The binder covers a largely helical surface of the PRD domain of the GlcA/glcB genes antiterminator from Staphylococcus carnosus, where aromatic and aliphatic side chains lie alongside histidines and arginines. The binder is a nanobody, and both chains are numbered sequentially. Every structure and every effect on binding described here comes from computation, not from experiment.

Target sequence: EVRLTNEIINKSILIMEHDLKYKIDTNSIQYQRFIRHIQFLIRRLQKGEIIQVNDEFGNMLKAHYPLCYNIAVKIIKMMQQHLDVEVYEAELIYLTLHINHFTQQNEKN

Starting nanobody: QLQLVESGGGLVQAGGSMRLSCAASRNIEDYIVGWHRQAPGKQRELVAKILGPFAIYADSVKGRFTISRDNTKNTVYLQMNSLKVEDTAVYYCAALEIPTQPRYWGQGTQVTVSS

Modelled complex:
Amino acid sequence: EVRLTNEIINKSILIMEHDLKYKIDTNSIQYQRFIRHIQFLIRRLQKGEIIQVNDEFGNMLKAHYPLCYNIAVKIIKMMQQHLDVEVYEAELIYLTLHINHFTQQNEKN
Amino acid sequence: QLQLVESGGGLVQAGGSMRLSCAASRNIEDYIVGWHRQAPGKQRELVAKILGPFAIYADSVKGRFTISRDNTKNTVYLQMNSLKVEDTAVYYCAALEIPTQPRYWGQGTQVTVSS
Repeated sequence: EVRLTNEIINKSILIMEHDLKYKIDTNSIQYQRFIRHIQFLIRRLQKGEIIQVNDEFGNMLKAHYPLCYNIAVKIIKMMQQHLDVEVYEAELIYLTLHINHFTQQNEKN
Repeated sequence: QLQLVESGGGLVQAGGSMRLSCAASRNIEDYIVGWHRQAPGKQRELVAKILGPFAIYADSVKGRFTISRDNTKNTVYLQMNSLKVEDTAVYYCAALEIPTQPRYWGQGTQVTVSS
């Protein structure tokens, strides 16, 4: 439902702002892409769709962006509680990448 | 839909270098983009793929080829150095949008390495 989706989005932003130590610009394209990703992720989880992508990139993301990966884990655990579903590692990988887009805009790429 | 256009192929002598480009019709930051190649009489094989800042290569091209991207131009590149005759093939750009998973292919560009 729309309220549940909005609650998940709001909690995700709070988790990100707390761990990244900065306020997210809700007018940025990175925010729009993140919100769209979360909306599609919720729809996949509610439909019971499982993404099983072989994931050589997962180890690279964990090794190079541990903060972003840990944020993604926190968001996924929060989603699992709200939606009463299991979420698989492929979703962590893509969420980590989206979170990293925020840090790239504010870090010294 | 997503369109991919390859360019940069041609004839090169062994030991030479060449850069292929794959221009996408829209933003591809959320795609796994890769280069595949098909030599005459052989199956199409993965050469390299990129997601965000990370790249993965086939063993046969490690150390010689570099995949990269320019997100401002929606373009992925394959820099091919120390080319060998066995690198001769049609090279295809492919993009996979996860999680929806349609795979899009370009039309291919011929690379010919002469001895």

At the start, the binder's CDR2 lies against the target around Phe57, its CDR1 forms a salt bridge with target Arg33, and its CDR3 meets target Arg44, Ile51 and Tyr94. Each design is built on and compared with the baseline, the best design so far.

What is the expected binding outcome of F54L? Probably unchanged binding. In CDR2, Phe54 rests against the target's Phe57, Met60, Leu61, His64 and Tyr65. Leucine keeps these contacts except His64, suggesting that this patch does not require a ring. The baseline keeps phenylalanine.

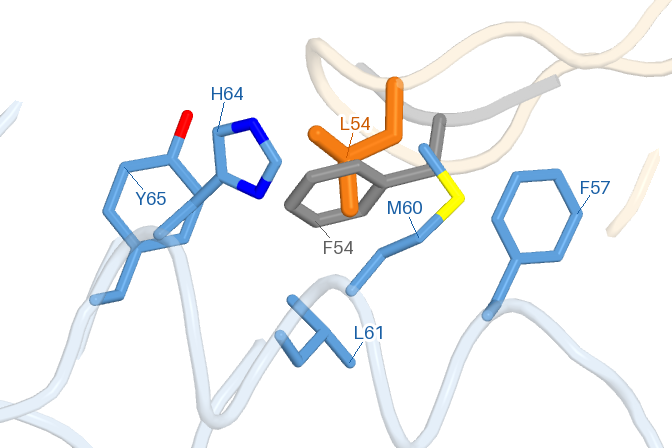
F54L, with the old side chain in gray, the new one in orange, and target Phe57, Met60, Leu61, His64 and Tyr65 in blue. Here and below, any dashes link polar atoms that lie close in one sampled model; a bond that most other predictions lack is treated as absent in the text.

Does D30S+I32L+I56K weaken or strengthen the binder's grip? It is predicted to weaken it, so the baseline stands. Beforehand, CDR1's Asp30 grazes target His98 and His101, its neighbour Ile32 meets target Phe57, and CDR2's Ile56 lies on target Glu56, Phe57 and Met60. The new design cannot be placed reliably on the target, so contacts cannot explain the loss.

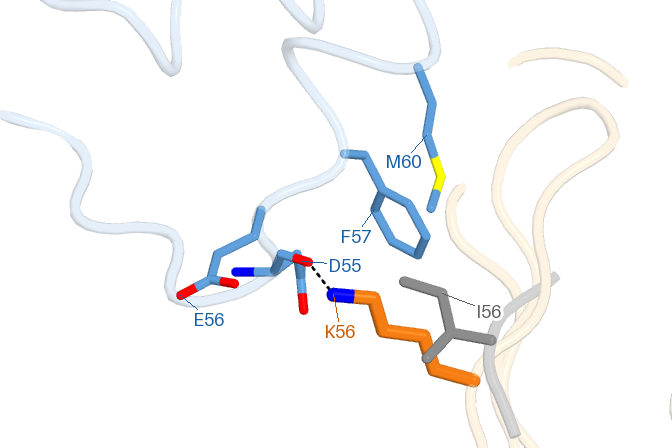
I56K beside target Asp55, Glu56, Phe57 and Met60.

What happens when the binder carries P53A+F54M+I98V? Predicted binding stays level, and nothing is carried forward. Ala53 only brushes target Tyr65, where proline made firmer contact. Met54 covers the phenylalanine's patch apart from Tyr65, and in CDR3 Val98 meets target Tyr94 as isoleucine did. These nonpolar replacements appear to preserve enough packing.

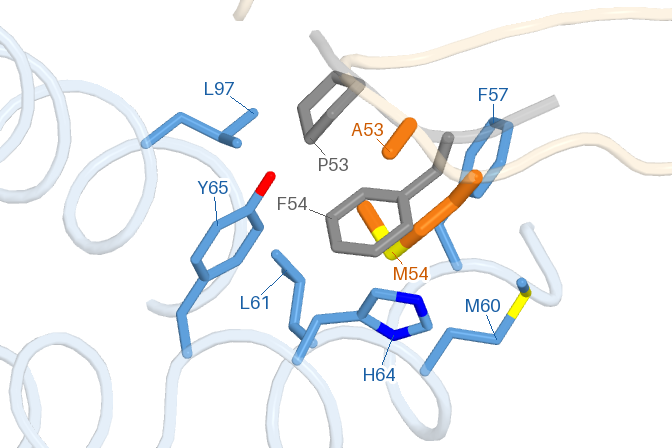
P53A+F54M with target Phe57, Met60, Leu61, His64 and Tyr65.

Would you keep P102E or drop it? Keep it; predicted binding improves, making this the baseline. Neither proline nor glutamate at this CDR3 position touches the target steadily. Elsewhere, binder Asp30 and Glu97 gain salt bridges to target Arg33 and Arg36 respectively, while binder Lys49 loses its bridge to Glu56. Binder Pro99 trades packing on target Arg44 for a backbone hydrogen bond. The benefit seems indirect: the loop may settle differently, or negative charge may suit this arginine-rich surface.

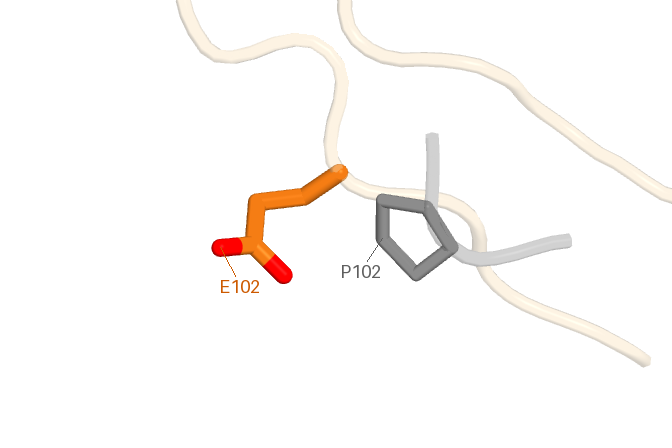
P102E, with no target residue near enough to be drawn.

What binding outcome should we expect from P53E? Probably no change, so the baseline stays. Proline at this CDR2 position now only skims target Tyr65, and glutamate does no more.

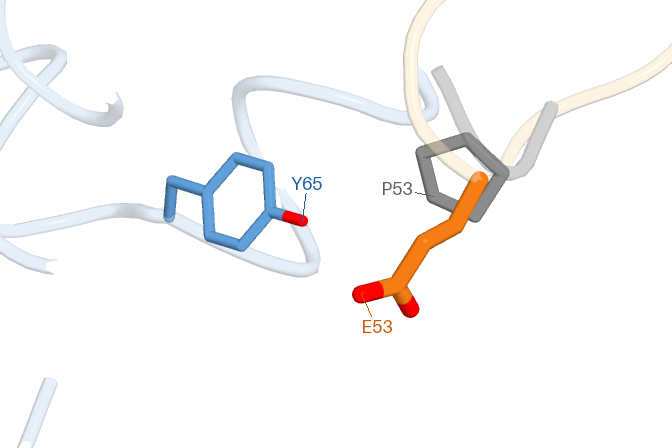
P53E beside target Tyr65.

Does I56F loosen or tighten the grip? Neither; the modelled grip is essentially unchanged, and isoleucine stays. Both side chains lean on target Glu56 and Phe57, so the larger ring finds no new partner.

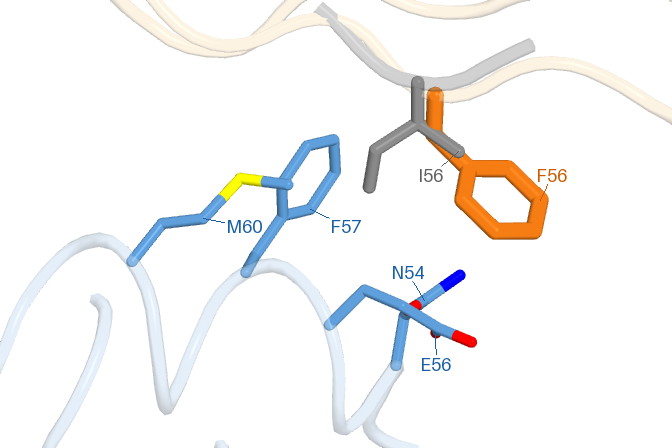
I56F with target Asn54, Glu56, Phe57 and Met60.

What happens to binding with N27D+I32Y+Q101L? It is predicted to deteriorate, and the design is set aside. In CDR1, position 27 loses its faint touch on target Arg33, while Tyr32 keeps target Tyr94 but exchanges Phe57 for Leu97. In CDR3, Leu101 adds target Arg44 and Tyr94 to the glutamine's contact with Ile51. Meanwhile, binder Glu29 loses its salt bridge to Arg33, and binder Phe54 leaves Phe57 and Leu61. These losses may outweigh the gains, though no single substitution can be blamed.

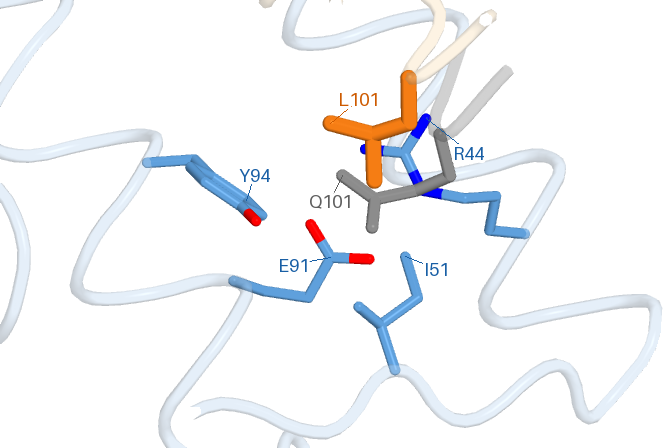
Q101L among target Arg44, Ile51, Glu91 and Tyr94.

Is A55M worth keeping? Either way, computed binding doesn't shift, and alanine remains. Both residues at this CDR2 position hardly reach target Phe57 and Met60. Binder Phe54 loses contact with target Leu61 at no evident cost.

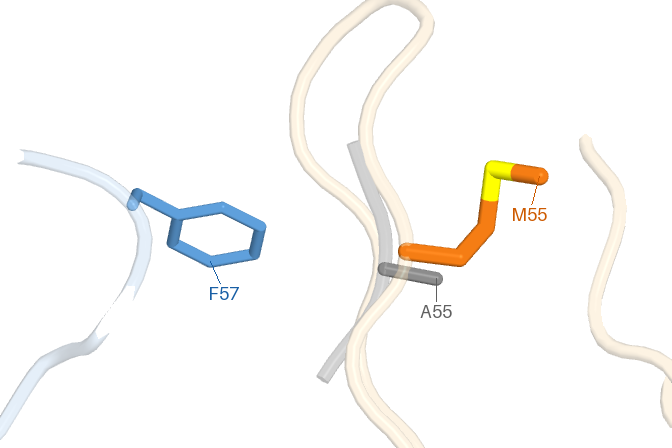
A55M near target Phe57.

What is the expected outcome of L96F? Probably unchanged binding, leaving the baseline as it is. This CDR3 position merely grazes target Tyr94 with either side chain, so the added ring seems to have little to press against.

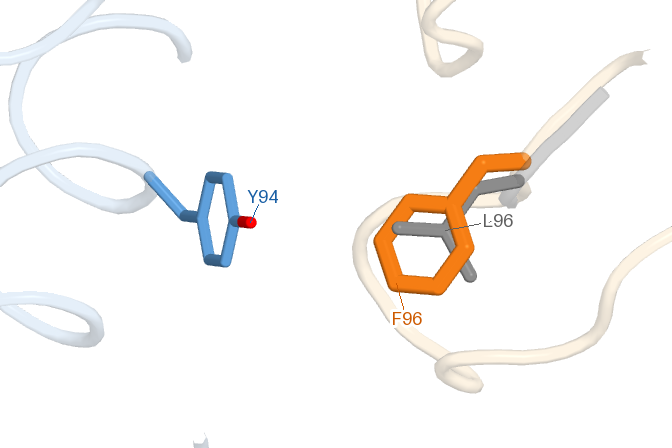
L96F near target Tyr94.

Does I98H+P99D+E102P weaken or strengthen the hold on the target? It weakens the predicted hold and is not adopted. His98 keeps the isoleucine's contact with target Tyr94 and adds a hydrogen bond to target His37. Asp99 also bonds to His37, touches target Phe40, and replaces the proline's backbone bond to Arg44 with a salt bridge. However, binder Asp30 loses its bridge to Arg33, and binder Gln101 leaves target Ile51. Position 102 still has no steady contact, but restoring proline reverses an earlier gain. That reversal may be responsible, as may the more polar residue at 98.

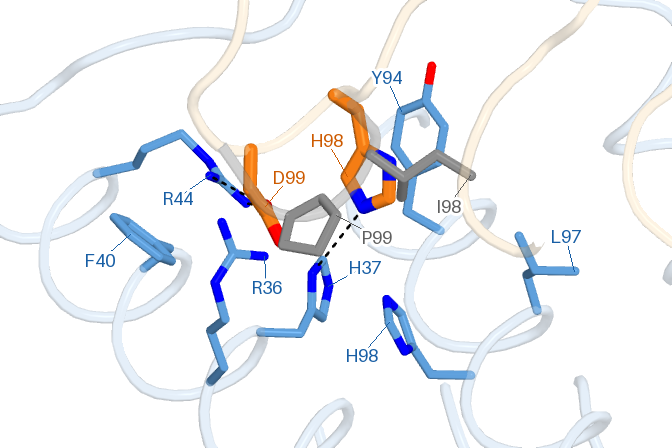
I98H+P99D with target Arg36, His37, Phe40, Arg44 and Tyr94.

How does binding respond when the binder carries F54Y? It is expected to deteriorate, so phenylalanine stays. Tyrosine keeps target Phe57, Met60 and His64, and hydrogen-bonds to the last, but loses Leu61 and Tyr65. Since designs with leucine or methionine here hold level, the likely trouble is fitting a polar hydroxyl into a mostly hydrophobic patch.

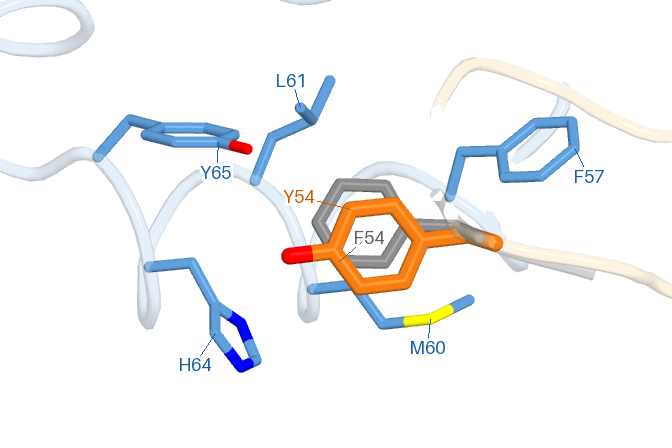
F54Y against target Phe57, Met60, Leu61, His64 and Tyr65.

Would you keep or drop P99D on its own? Keep it; computed binding improves, and it becomes the baseline. Aspartate retains the proline's contact with target His37 and backbone bond to Arg44. It adds a salt bridge to target Arg36 and hydrogen bonds to target His37 and His98. A carboxylate plausibly suits this cluster of positive charge and hydrogen-bond donors. Its earlier appearance shows that a losing combination can conceal a useful substitution.

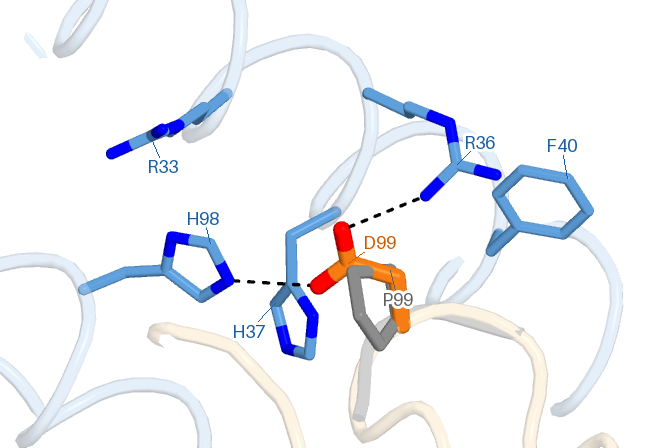
P99D among target Arg33, Arg36, His37, Phe40 and His98.

What should we expect of K49R+I56H+D99T? Probably unchanged binding, so the baseline holds. In CDR2, Arg49 trades the lysine's contact with target Phe57 for a salt bridge to Glu56. His56 keeps the isoleucine's partners and hydrogen-bonds to that same glutamate. Thr99 loses the salt bridge to target Arg36 but keeps the hydrogen bonds and nestles against Arg36, His37 and Phe40. Gains and losses may cancel.

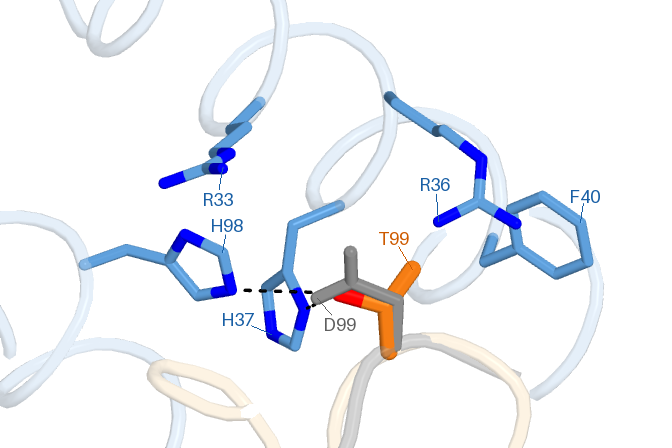
D99T among target Arg33, Arg36, His37, Phe40 and His98.

Does I32L+P53E+I56L weaken or strengthen the grip? It strengthens the modelled grip and becomes the baseline. Leu32 keeps target Phe57 but leaves Tyr94, which binder Leu51 now meets. Glu53 turns a glancing contact with target Tyr65 into a hydrogen bond, and Leu56 adds target Asn54 to Glu56 and Phe57. Binder Lys49 also bonds to Asn54, while binder Asp30 loses its bridge to Arg33. P53E alone is neutral on an earlier baseline and neither leucine is tried alone, so the credit belongs to the set.

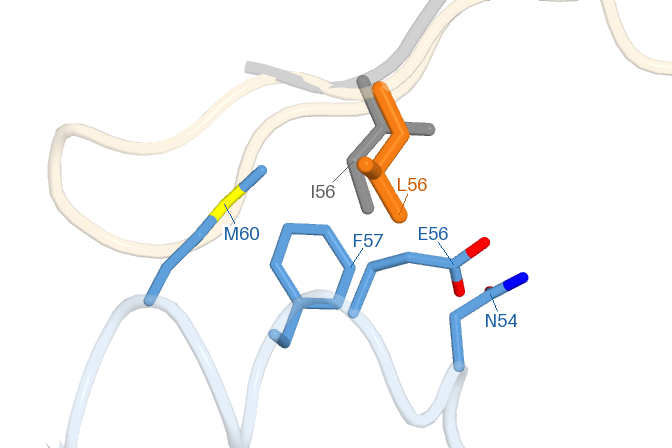
I56L with target Asn54, Glu56, Phe57 and Met60.

This design is the best overall. It carries I32L+P53E+I56L+P99D+P102E and is predicted to bind far better than the start, through a confidently modelled interface.

Final nanobody: QLQLVESGGGLVQAGGSMRLSCAASRNIEDYLVGWHRQAPGKQRELVAKILGEFALYADSVKGRFTISRDNTKNTVYLQMNSLKVEDTAVYYCAALEIDTQERYWGQGTQVTVSS

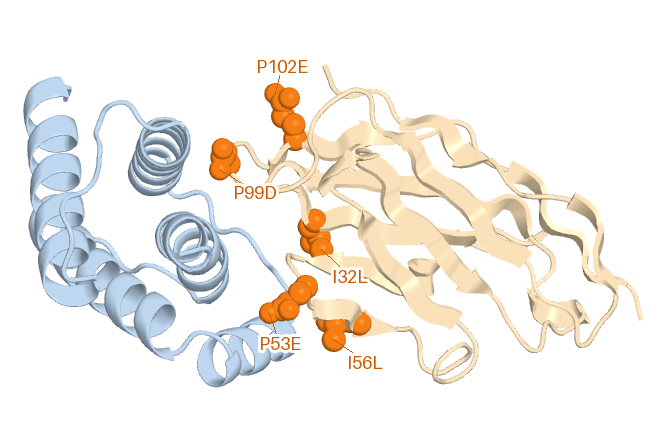
The final complex, with the target in pale blue, the binder in pale orange, and side chains that differ from the start as orange spheres.

Against this target, the predictions favor nonpolar cover around its Phe57 and Tyr94, supplied by binder Leu32, Leu51, Phe54, Leu56 and Ile98. At the edge of that patch, binder Lys49 and Glu53 provide hydrogen bonds. Toward the target's arginines and histidines, they favor acidic side chains: Asp99 has the most direct support, joined by Glu29, Asp30 and Glu97. They also prefer glutamate to proline at binder position 102, despite its lack of steady contact.

The predictions argue against tyrosine at binder position 54 and show no reward for extra bulk alone at 55, 56 or 96. Binder Lys56, Tyr32 and His98 deserve caution, although each appears only alongside other substitutions.